# Side-chain swaps in a minibinder against Csm2

The target is the CRISPR system Cms protein Csm2 from Methanobrevibacter.

Target sequence: MPNDLKDVENKIKGLKSLKYYEIEEFVKFDGDADKITKQLRNDDIKTSQLRKFFAAVKEIEMYVKDKRVWDDKAKVDFYLLMPKLAYAKGRKVISERFFNLMKITMEKVGSGNKEDTLDDFLRFVQFLEAIVAFFKVNNPGSL

Starting binder sequence: MKLTDSESAIILIALFRIYFALEEIIENADDGEDGRIIRRYAREIRDQLWELVEALRRYHRRQQ

In silico complex, binder last:
Amino acid sequence: MPNDLKDVENKIKGLKSLKYYEIEEFVKFDGDADKITKQLRNDDIKTSQLRKFFAAVKEIEMYVKDKRVWDDKAKVDFYLLMPKLAYAKGRKVISERFFNLMKITMEKVGSGNKEDTLDDFLRFVQFLEAIVAFFKVNNPGSL
Amino acid sequence: MKLTDSESAIILIALFRIYFALEEIIENADDGEDGRIIRRYAREIRDQLWELVEALRRYHRRQQ
């Protein structure tokens, strides 16, 4: 029986850094994000909590695109995302599997060459965008 | 005509980003008359965009 979540996590762990995760692998129907969110459908994950975390990430994106740099402020704000995720997990409004996926993915931001860290972060934003979108697609309770 | 994976990714990225921008507009429009009008139109566009995403999903499934 395939475990798409584990397969995607292993793929991400094998990357030098997140910029090497090709967009076409996760922004498509039956791609990595679609498969993961189908697998996570029964987990206790609130769409509003995904959007809240996503908003925090988008604030960092706005900052780094405006400044055109990955500086100490961006780095600190990025690291402070983990306490936000841990708090959401502790309140059971995201699942442990979602938390682990984010942790594994975020560990690949800055894991390669230092000059790639901004590109790694921007790829993380794209991946999270796909996750939030496909989670909505695959959780039709709002239709 | 069949879209490549690269073409599909470009389309979906754009649709997702427009969808999220509309969600942000809906959440942040003020409660005045202008804000309520903006929110109403943003909801209409968002709902139409969602219909487009679902139509693309059905098209994709017919290709299987």

All structures and binding effects are computational predictions, not experimental measurements.

## Round 1. F16Y

Binder F16, on helix 1, rests against target A130, A133 and F134. Should it become tyrosine, recognition of the target is predicted to deteriorate. The variant cannot be placed reliably, perhaps because a hydroxyl is costly to bury on this nonpolar patch. The starting design remains the template, the best design so far, on which each round builds.

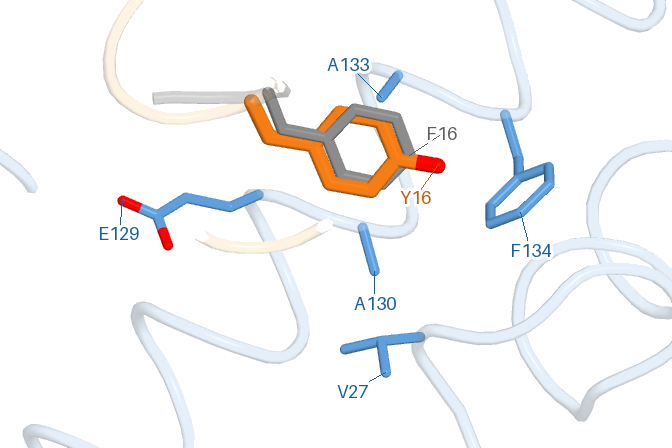
F16Y near target A130, A133 and F134, with the old side chain gray, the new one orange and target residues blue. Dashes in these pictures mark polar contacts in a single prediction; the description keeps to bonds found in a majority of the models.

## Round 2. E7Q and R57K

Binder E7 has no lasting target contact, while R57, on helix 2, lies against target F29 and V137. Upon these swaps, the complex is expected to form about as readily. Q7 also lacks a partner, and K57 keeps both contacts, probably because lysine offers a similar aliphatic stem. Neither swap is kept.

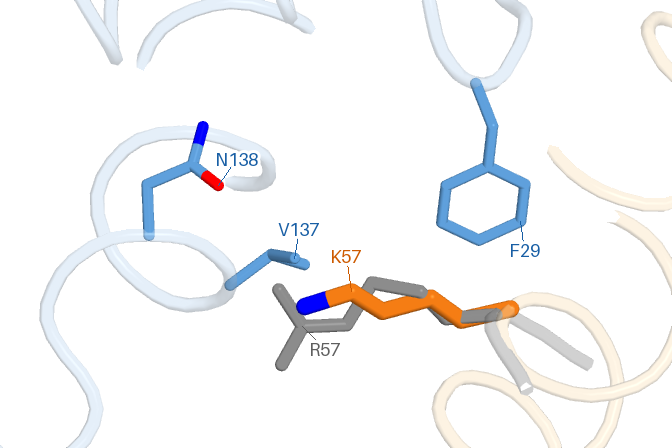
R57K beside target F29, V137 and N138.

## Round 3. A21D

Binder A21, on helix 1, makes no consistent contact with the target. Predicted binding by the A21D variant surpasses that of the template. D21 only grazes target K58, but binder E24 gains a salt bridge to that lysine and binder F16 reaches target E129. Added negative charge plausibly suits the surroundings of the lysine. A21D enters the template.

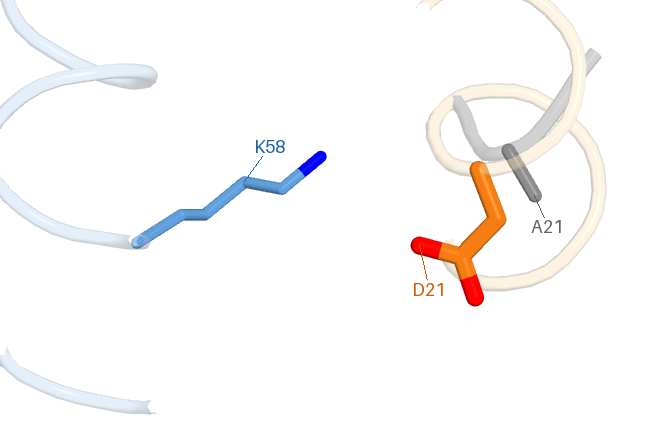
A21D beside target K58.

## Round 4. D5G, A9D, I13V and F20D

Binder D5 pairs with target K28, A9 touches target E24, I13 meets target I23 and V27, and F20 covers target F54, E129, V132 and A133. Under these swaps, computed binding is far worse, and no reliable placement emerges. Trading a packed ring for a carboxylate near target E129 is a likely cause, though not isolated. The template stands.

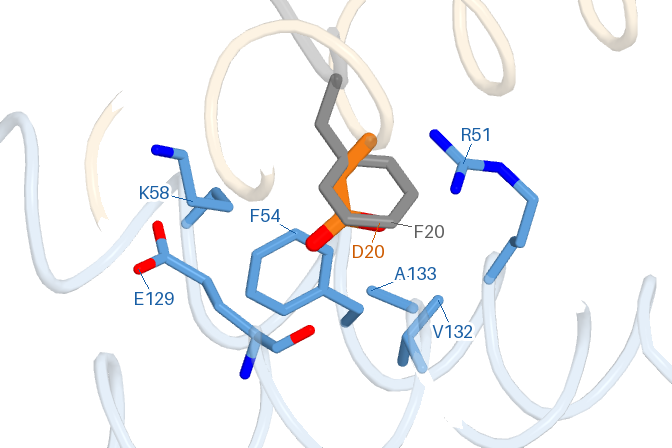
F20D among target F54, E129, V132 and A133.

## Round 5. E24F and R57K

Binder E24 forms a salt bridge with target K58, and R57 leans on target F29 and V137. The binder with both swaps is a stronger predicted hit and becomes the template. K57 retains those contacts, F24 finds no steady partner, and binder R17 now sits near the like-charged target K58. Round 2 suggests that E24F matters more, but the contacts do not explain the gain.

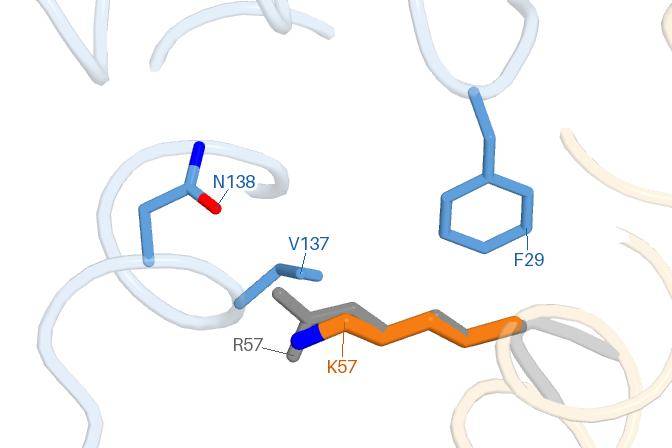
R57K near target F29, V137 and N138.

## Round 6. D5Y, S8F, I13R and K57L

Binder D5 contacts target E24 and K28, S8 brushes target V27, I13 meets target I23 and V27, and K57 lies on target F29 and V137. With these swaps, the modelled complex seems far more loosely bound. The binder docks differently, placing Y5 on target M62 and K65, R13 on target E59 and M62, and L57 on target F54, with F8 unengaged. The original anchors appear disrupted, and the template is retained.

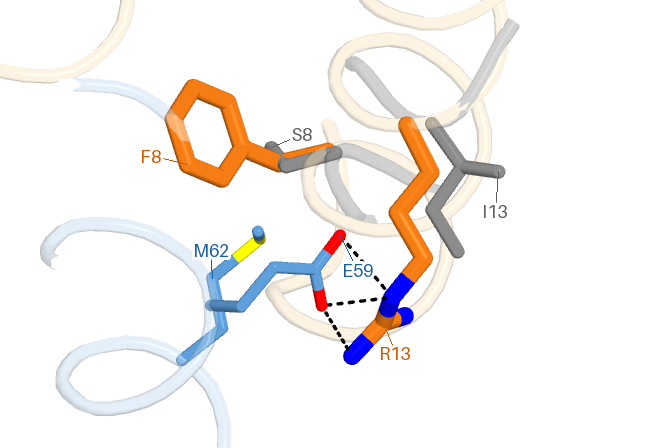
I13R and S8F with target E59 and M62, the old binder overlaid on the new pose.

## Round 7. I10A, I26A, L56V and H60W

Binder I10 and I26 lack steady target contacts. L56 grazes target F29, while H60 rests on that ring and hydrogen-bonds to target D30. Should these swaps be made, predicted recognition will deteriorate sharply. W60 keeps the ring contact without the hydrogen bond, V56 still only grazes, and binder L12 and F16 lose target K28 and E129, respectively. The smaller side chains may support the binder's helices less well. None is kept.

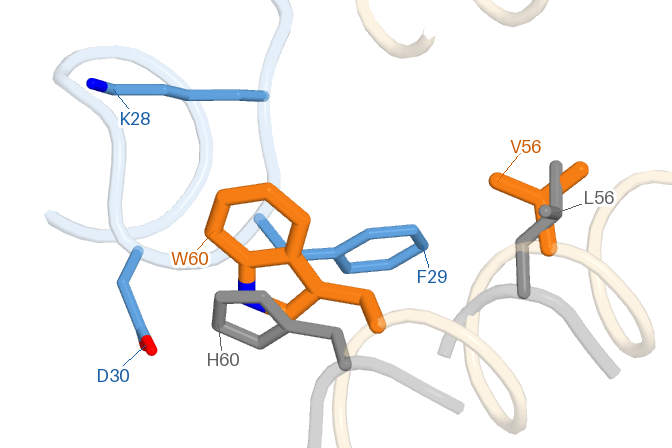
H60W and L56V near target K28, F29 and D30.

## Round 8. D5F, L12M, I13V and E27L

Binder D5 pairs with target K28, L12 spans target V27 to F29, I13 meets target I23 and V27, and E27 skims target R51. Upon these swaps, the complex is predicted to form much less readily. F5 touches target K28 without a salt bridge, M12 loses that lysine, V13 loses target I23, and L27 has no partner. Together these losses probably loosen helix 1. The template stays.

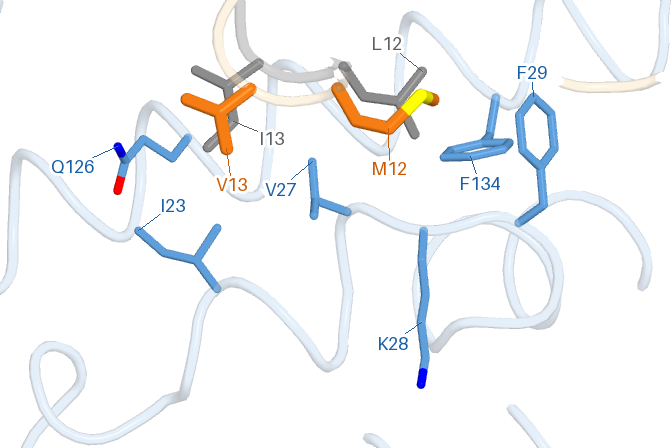
L12M and I13V near target I23, V27, K28 and F29.

## Round 9. A9G, F20M, W50Y and H60F

Binder A9 touches target E24, F20 covers the patch around target F54, W50 lies on target K136 and V137, and H60 engages target F29 and D30. Computed binding by this variant trails far behind the template's, with no dependable pose. Glycine may destabilize helix 1, and methionine may fill the aromatic site poorly, but the effects cannot be separated. The swaps are discarded.

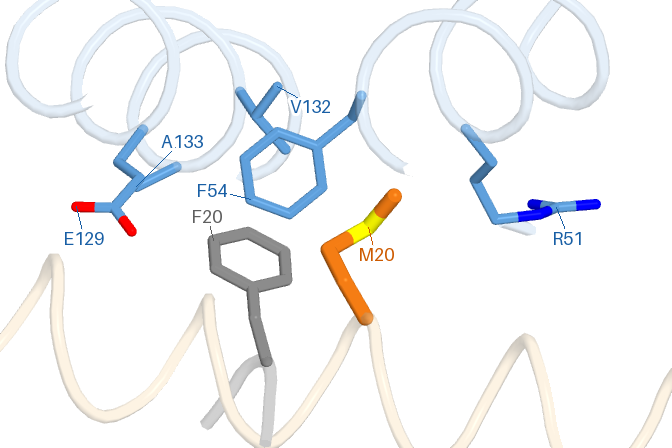
F20M among target F54, E129, V132 and A133.

## Round 10. V53W and H60K

On helix 2, binder V53 lightly touches target F29 and V137, and H60 engages target F29 and D30. Under these swaps, predicted binding is far worse. W53 spreads over target F29, A133, F134 and V137, yet K60 lacks the hydrogen bond to target D30, and binder D21 loses a salt bridge to target K58. The bulky indole may displace the binder enough to offset its extra packing. The template is unchanged.

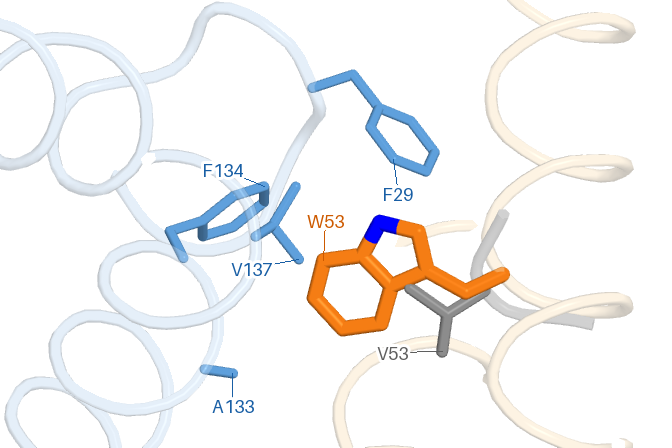
V53W against target F29, A133, F134 and V137.

## Round 11. F16Y

In the current template, binder F16 sits against target E129, A130, A133 and F134. The binder with F16Y is a much weaker predicted hit and is set aside. Y16 occupies the same patch, exchanging target E129 for V27. As in round 1, a single hydroxyl is the only change, which suggests that this site needs a wholly nonpolar ring.

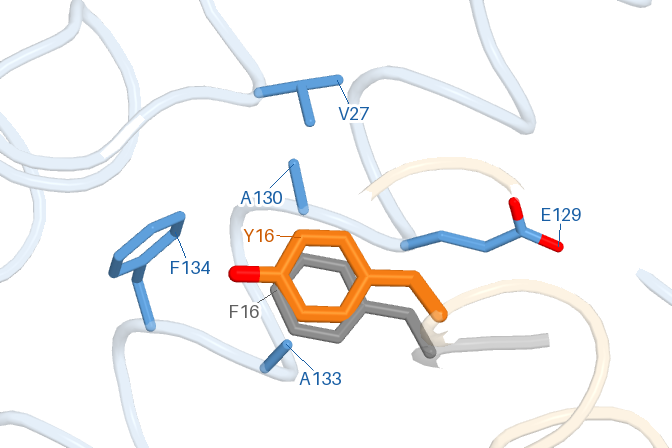
F16Y among target V27, E129, A130, A133 and F134.

## Round 12. R17K and L56V

Binder R17 bridges target E61 and E129, close to target K58 and K65, while L56 grazes target F29. With both swaps, the modelled complex seems much more loosely bound. V56 rests on target F29, but K17 bridges only target E129. Binder F16 also loses packing, and D21 its salt bridge. Arginine's broad charged group may be better at spanning both acids, though L56V could contribute. Neither swap is kept.

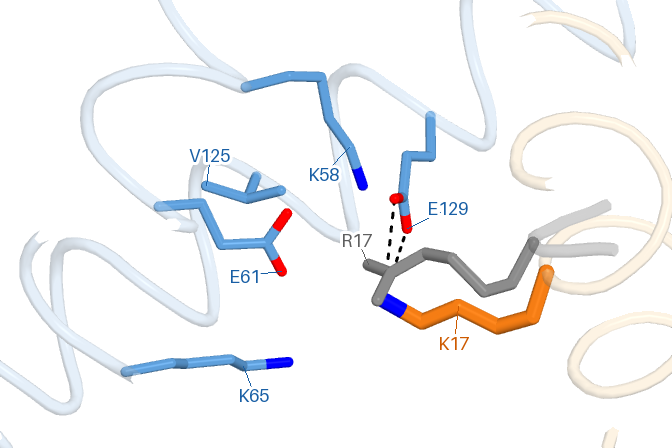
R17K among target K58, E61, K65 and E129.

## Round 13. S8L, L12D, R17Y and H60D

Binder S8 brushes target V27, L12 spans target V27 to F29, R17 bridges target E61 and E129, and H60 bonds to target D30. Should all four change, recognition is expected to deteriorate greatly. No trustworthy pose results. Charge in a nonpolar site, lost salt bridges and repulsion from target D30 are all plausible causes. The template stands.

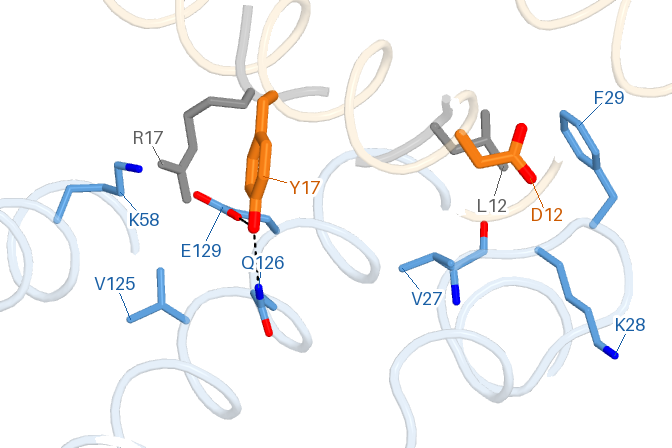
R17Y and L12D with target V27, K28, F29 and E129.

## Round 14. D5S, F16I, E27Y and L56A

Binder D5 pairs with target K28, F16 fills the patch around target A130, and E27 and L56 skim target R51 and F29, respectively. Upon these swaps, the modelled complex forms far less readily. The binder slides: I16 moves onto target A133, K136 and V137, and S5 hydrogen-bonds to the backbone of target F29. Y27 and A56 offer little contact. Losing both ring and salt bridge may release helix 1. The template is retained.

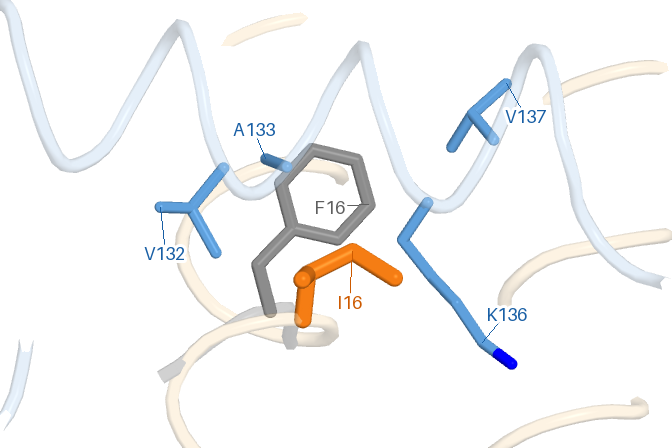
F16I near target A133, K136 and V137, the old binder overlaid on the new pose.

## Round 15. I13A, I26A, E27N and H60W

Binder I13 meets target I23 and V27, I26 has no steady partner, E27 skims target R51, and H60 engages target F29 and D30. Predicted binding by this variant surpasses the template's, and all four swaps are carried forward.

W60 lies on target F29 and D30, A13 grazes target V27 and E129, and A26 and N27 are unengaged. Binder E23, W50 and L56 gain contacts with target R51, A133 and F29, respectively, suggesting better overall seating. No single swap can be credited, but the return of I26A and H60W casts suspicion on I10A or L56V in round 7.

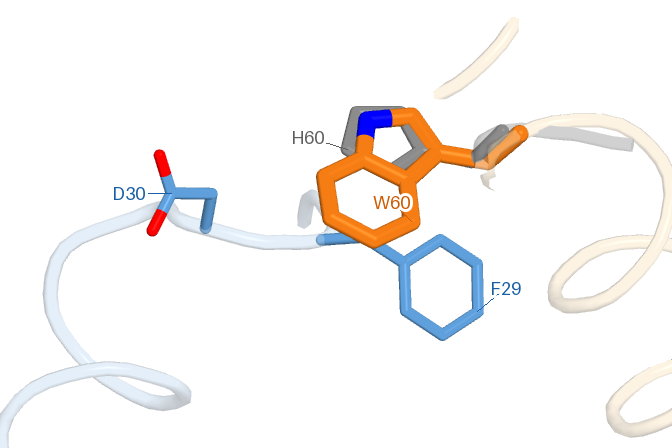
H60W beside target F29 and D30.

## Round 16. S6N, A13V, Y19D and W50F

Binder S6 brushes target E24, A13 grazes target V27 and E129, Y19 leans on target K136, and W50 covers target A133, K136 and V137. Under these swaps, computed binding is far worse. N6 and F50 keep their partners and V13 rests on target V27, but D19 disengages and binder F20 loses target V132 and A133. A ring along the lysine's stem may serve better than a short opposite charge. The template stays.

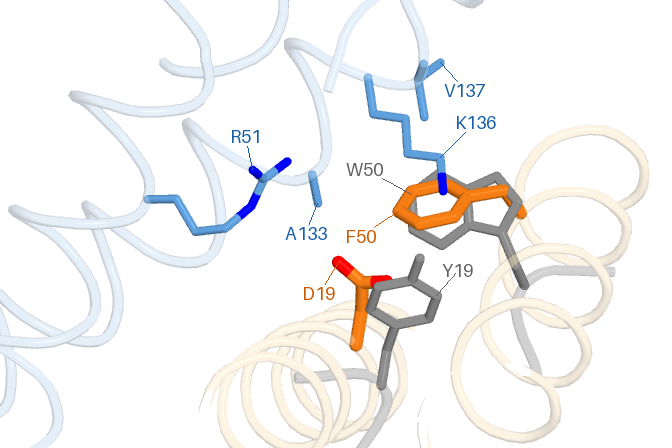
W50F and Y19D near target R51, A133, K136 and V137.

## Round 17. A9M and W50I

Binder A9 touches target E24, and W50 covers target A133, K136 and V137. The binder with both swaps is predicted to be a far weaker hit. M9 adds target V27, I50 loses target A133, and binder D5 no longer pairs with target K28. Crowding at position 9 or reduced coverage at position 50 could be responsible. Both are discarded.

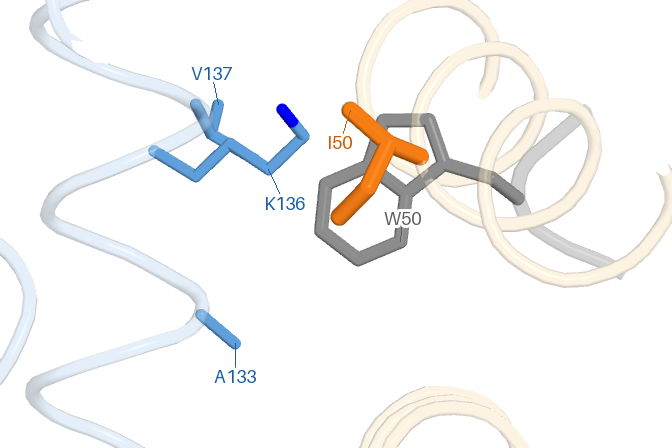
W50I beside target A133, K136 and V137.

## Round 18. S8T

Binder S8, early in helix 1, now has no lasting target contact. With S8T, the modelled complex seems about as tightly bound. T8 brushes target V27 and F29, and binder D5 gains packing on target K28. The added methyl is probably too peripheral to matter, and the template keeps serine.

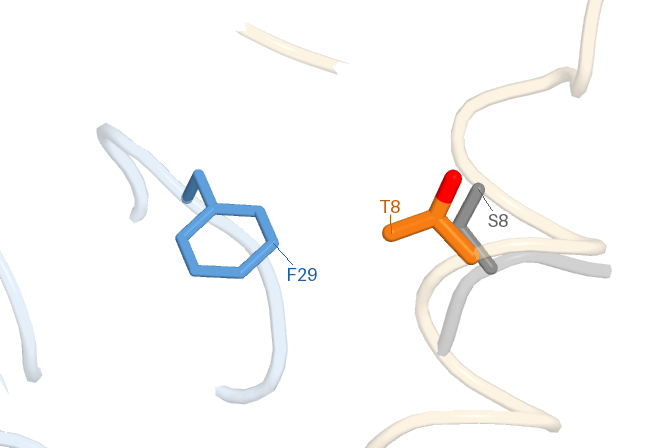
S8T beside target F29.

## Round 19. Y19D, D21W, F24V and L56V

Binder Y19 leans on target K136, D21 pairs with target K58, F24 now lies on target E59 and M62, and L56 rests on target F29. Should these swaps be made, predicted recognition will deteriorate severely. The variant cannot be positioned with confidence, plausibly because two packed rings and a salt bridge disappear together. The template is unchanged.

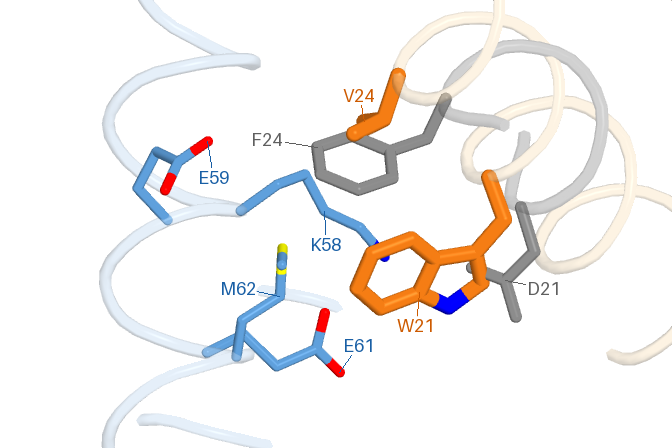
F24V and D21W near target K58, E59, E61 and M62.

## Final design and target preferences

The best design is that of round 15, carrying I13A, A21D, E24F, I26A, E27N, R57K and H60W. It is predicted to bind far better than the start, through a confidently modelled interface.

Final binder sequence: MKLTDSESAIILAALFRIYFDLEFIANNADDGEDGRIIRRYAREIRDQLWELVEALKRYWRRQQ

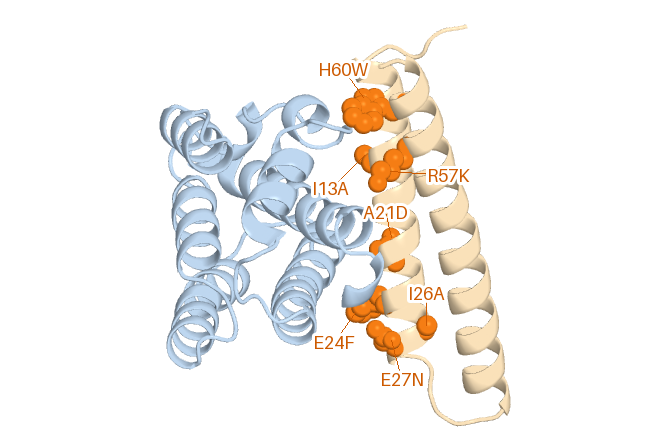
The final complex, with the target pale blue, the binder pale orange and side chains that differ from the start as orange spheres.

The predictions favor a nonpolar core on binder helix 1: L12 against target V27 to F29, F16 over target A130, A133 and F134, and F20 against target F54 and V132. Charged binder residues flank it, pairing D5 with target K28, R17 with target E61 and E129, D21 with target K58, and E23 with target R51. Only A21D improves predicted binding as a lone swap.

At the edges, the favored binder sets aromatic Y19 and W50 on target K136, and F24 on target E59 and M62. Binder L56, W60 and the long stem of K57 gather around target F29.

The clearest change to avoid is a hydroxyl on binder F16. Combined swaps also argue, less directly, against aspartate at binder positions 12, 19 and 20, smaller residues at 50 and 56, tryptophan at 53, and loss of the flanking salt bridges.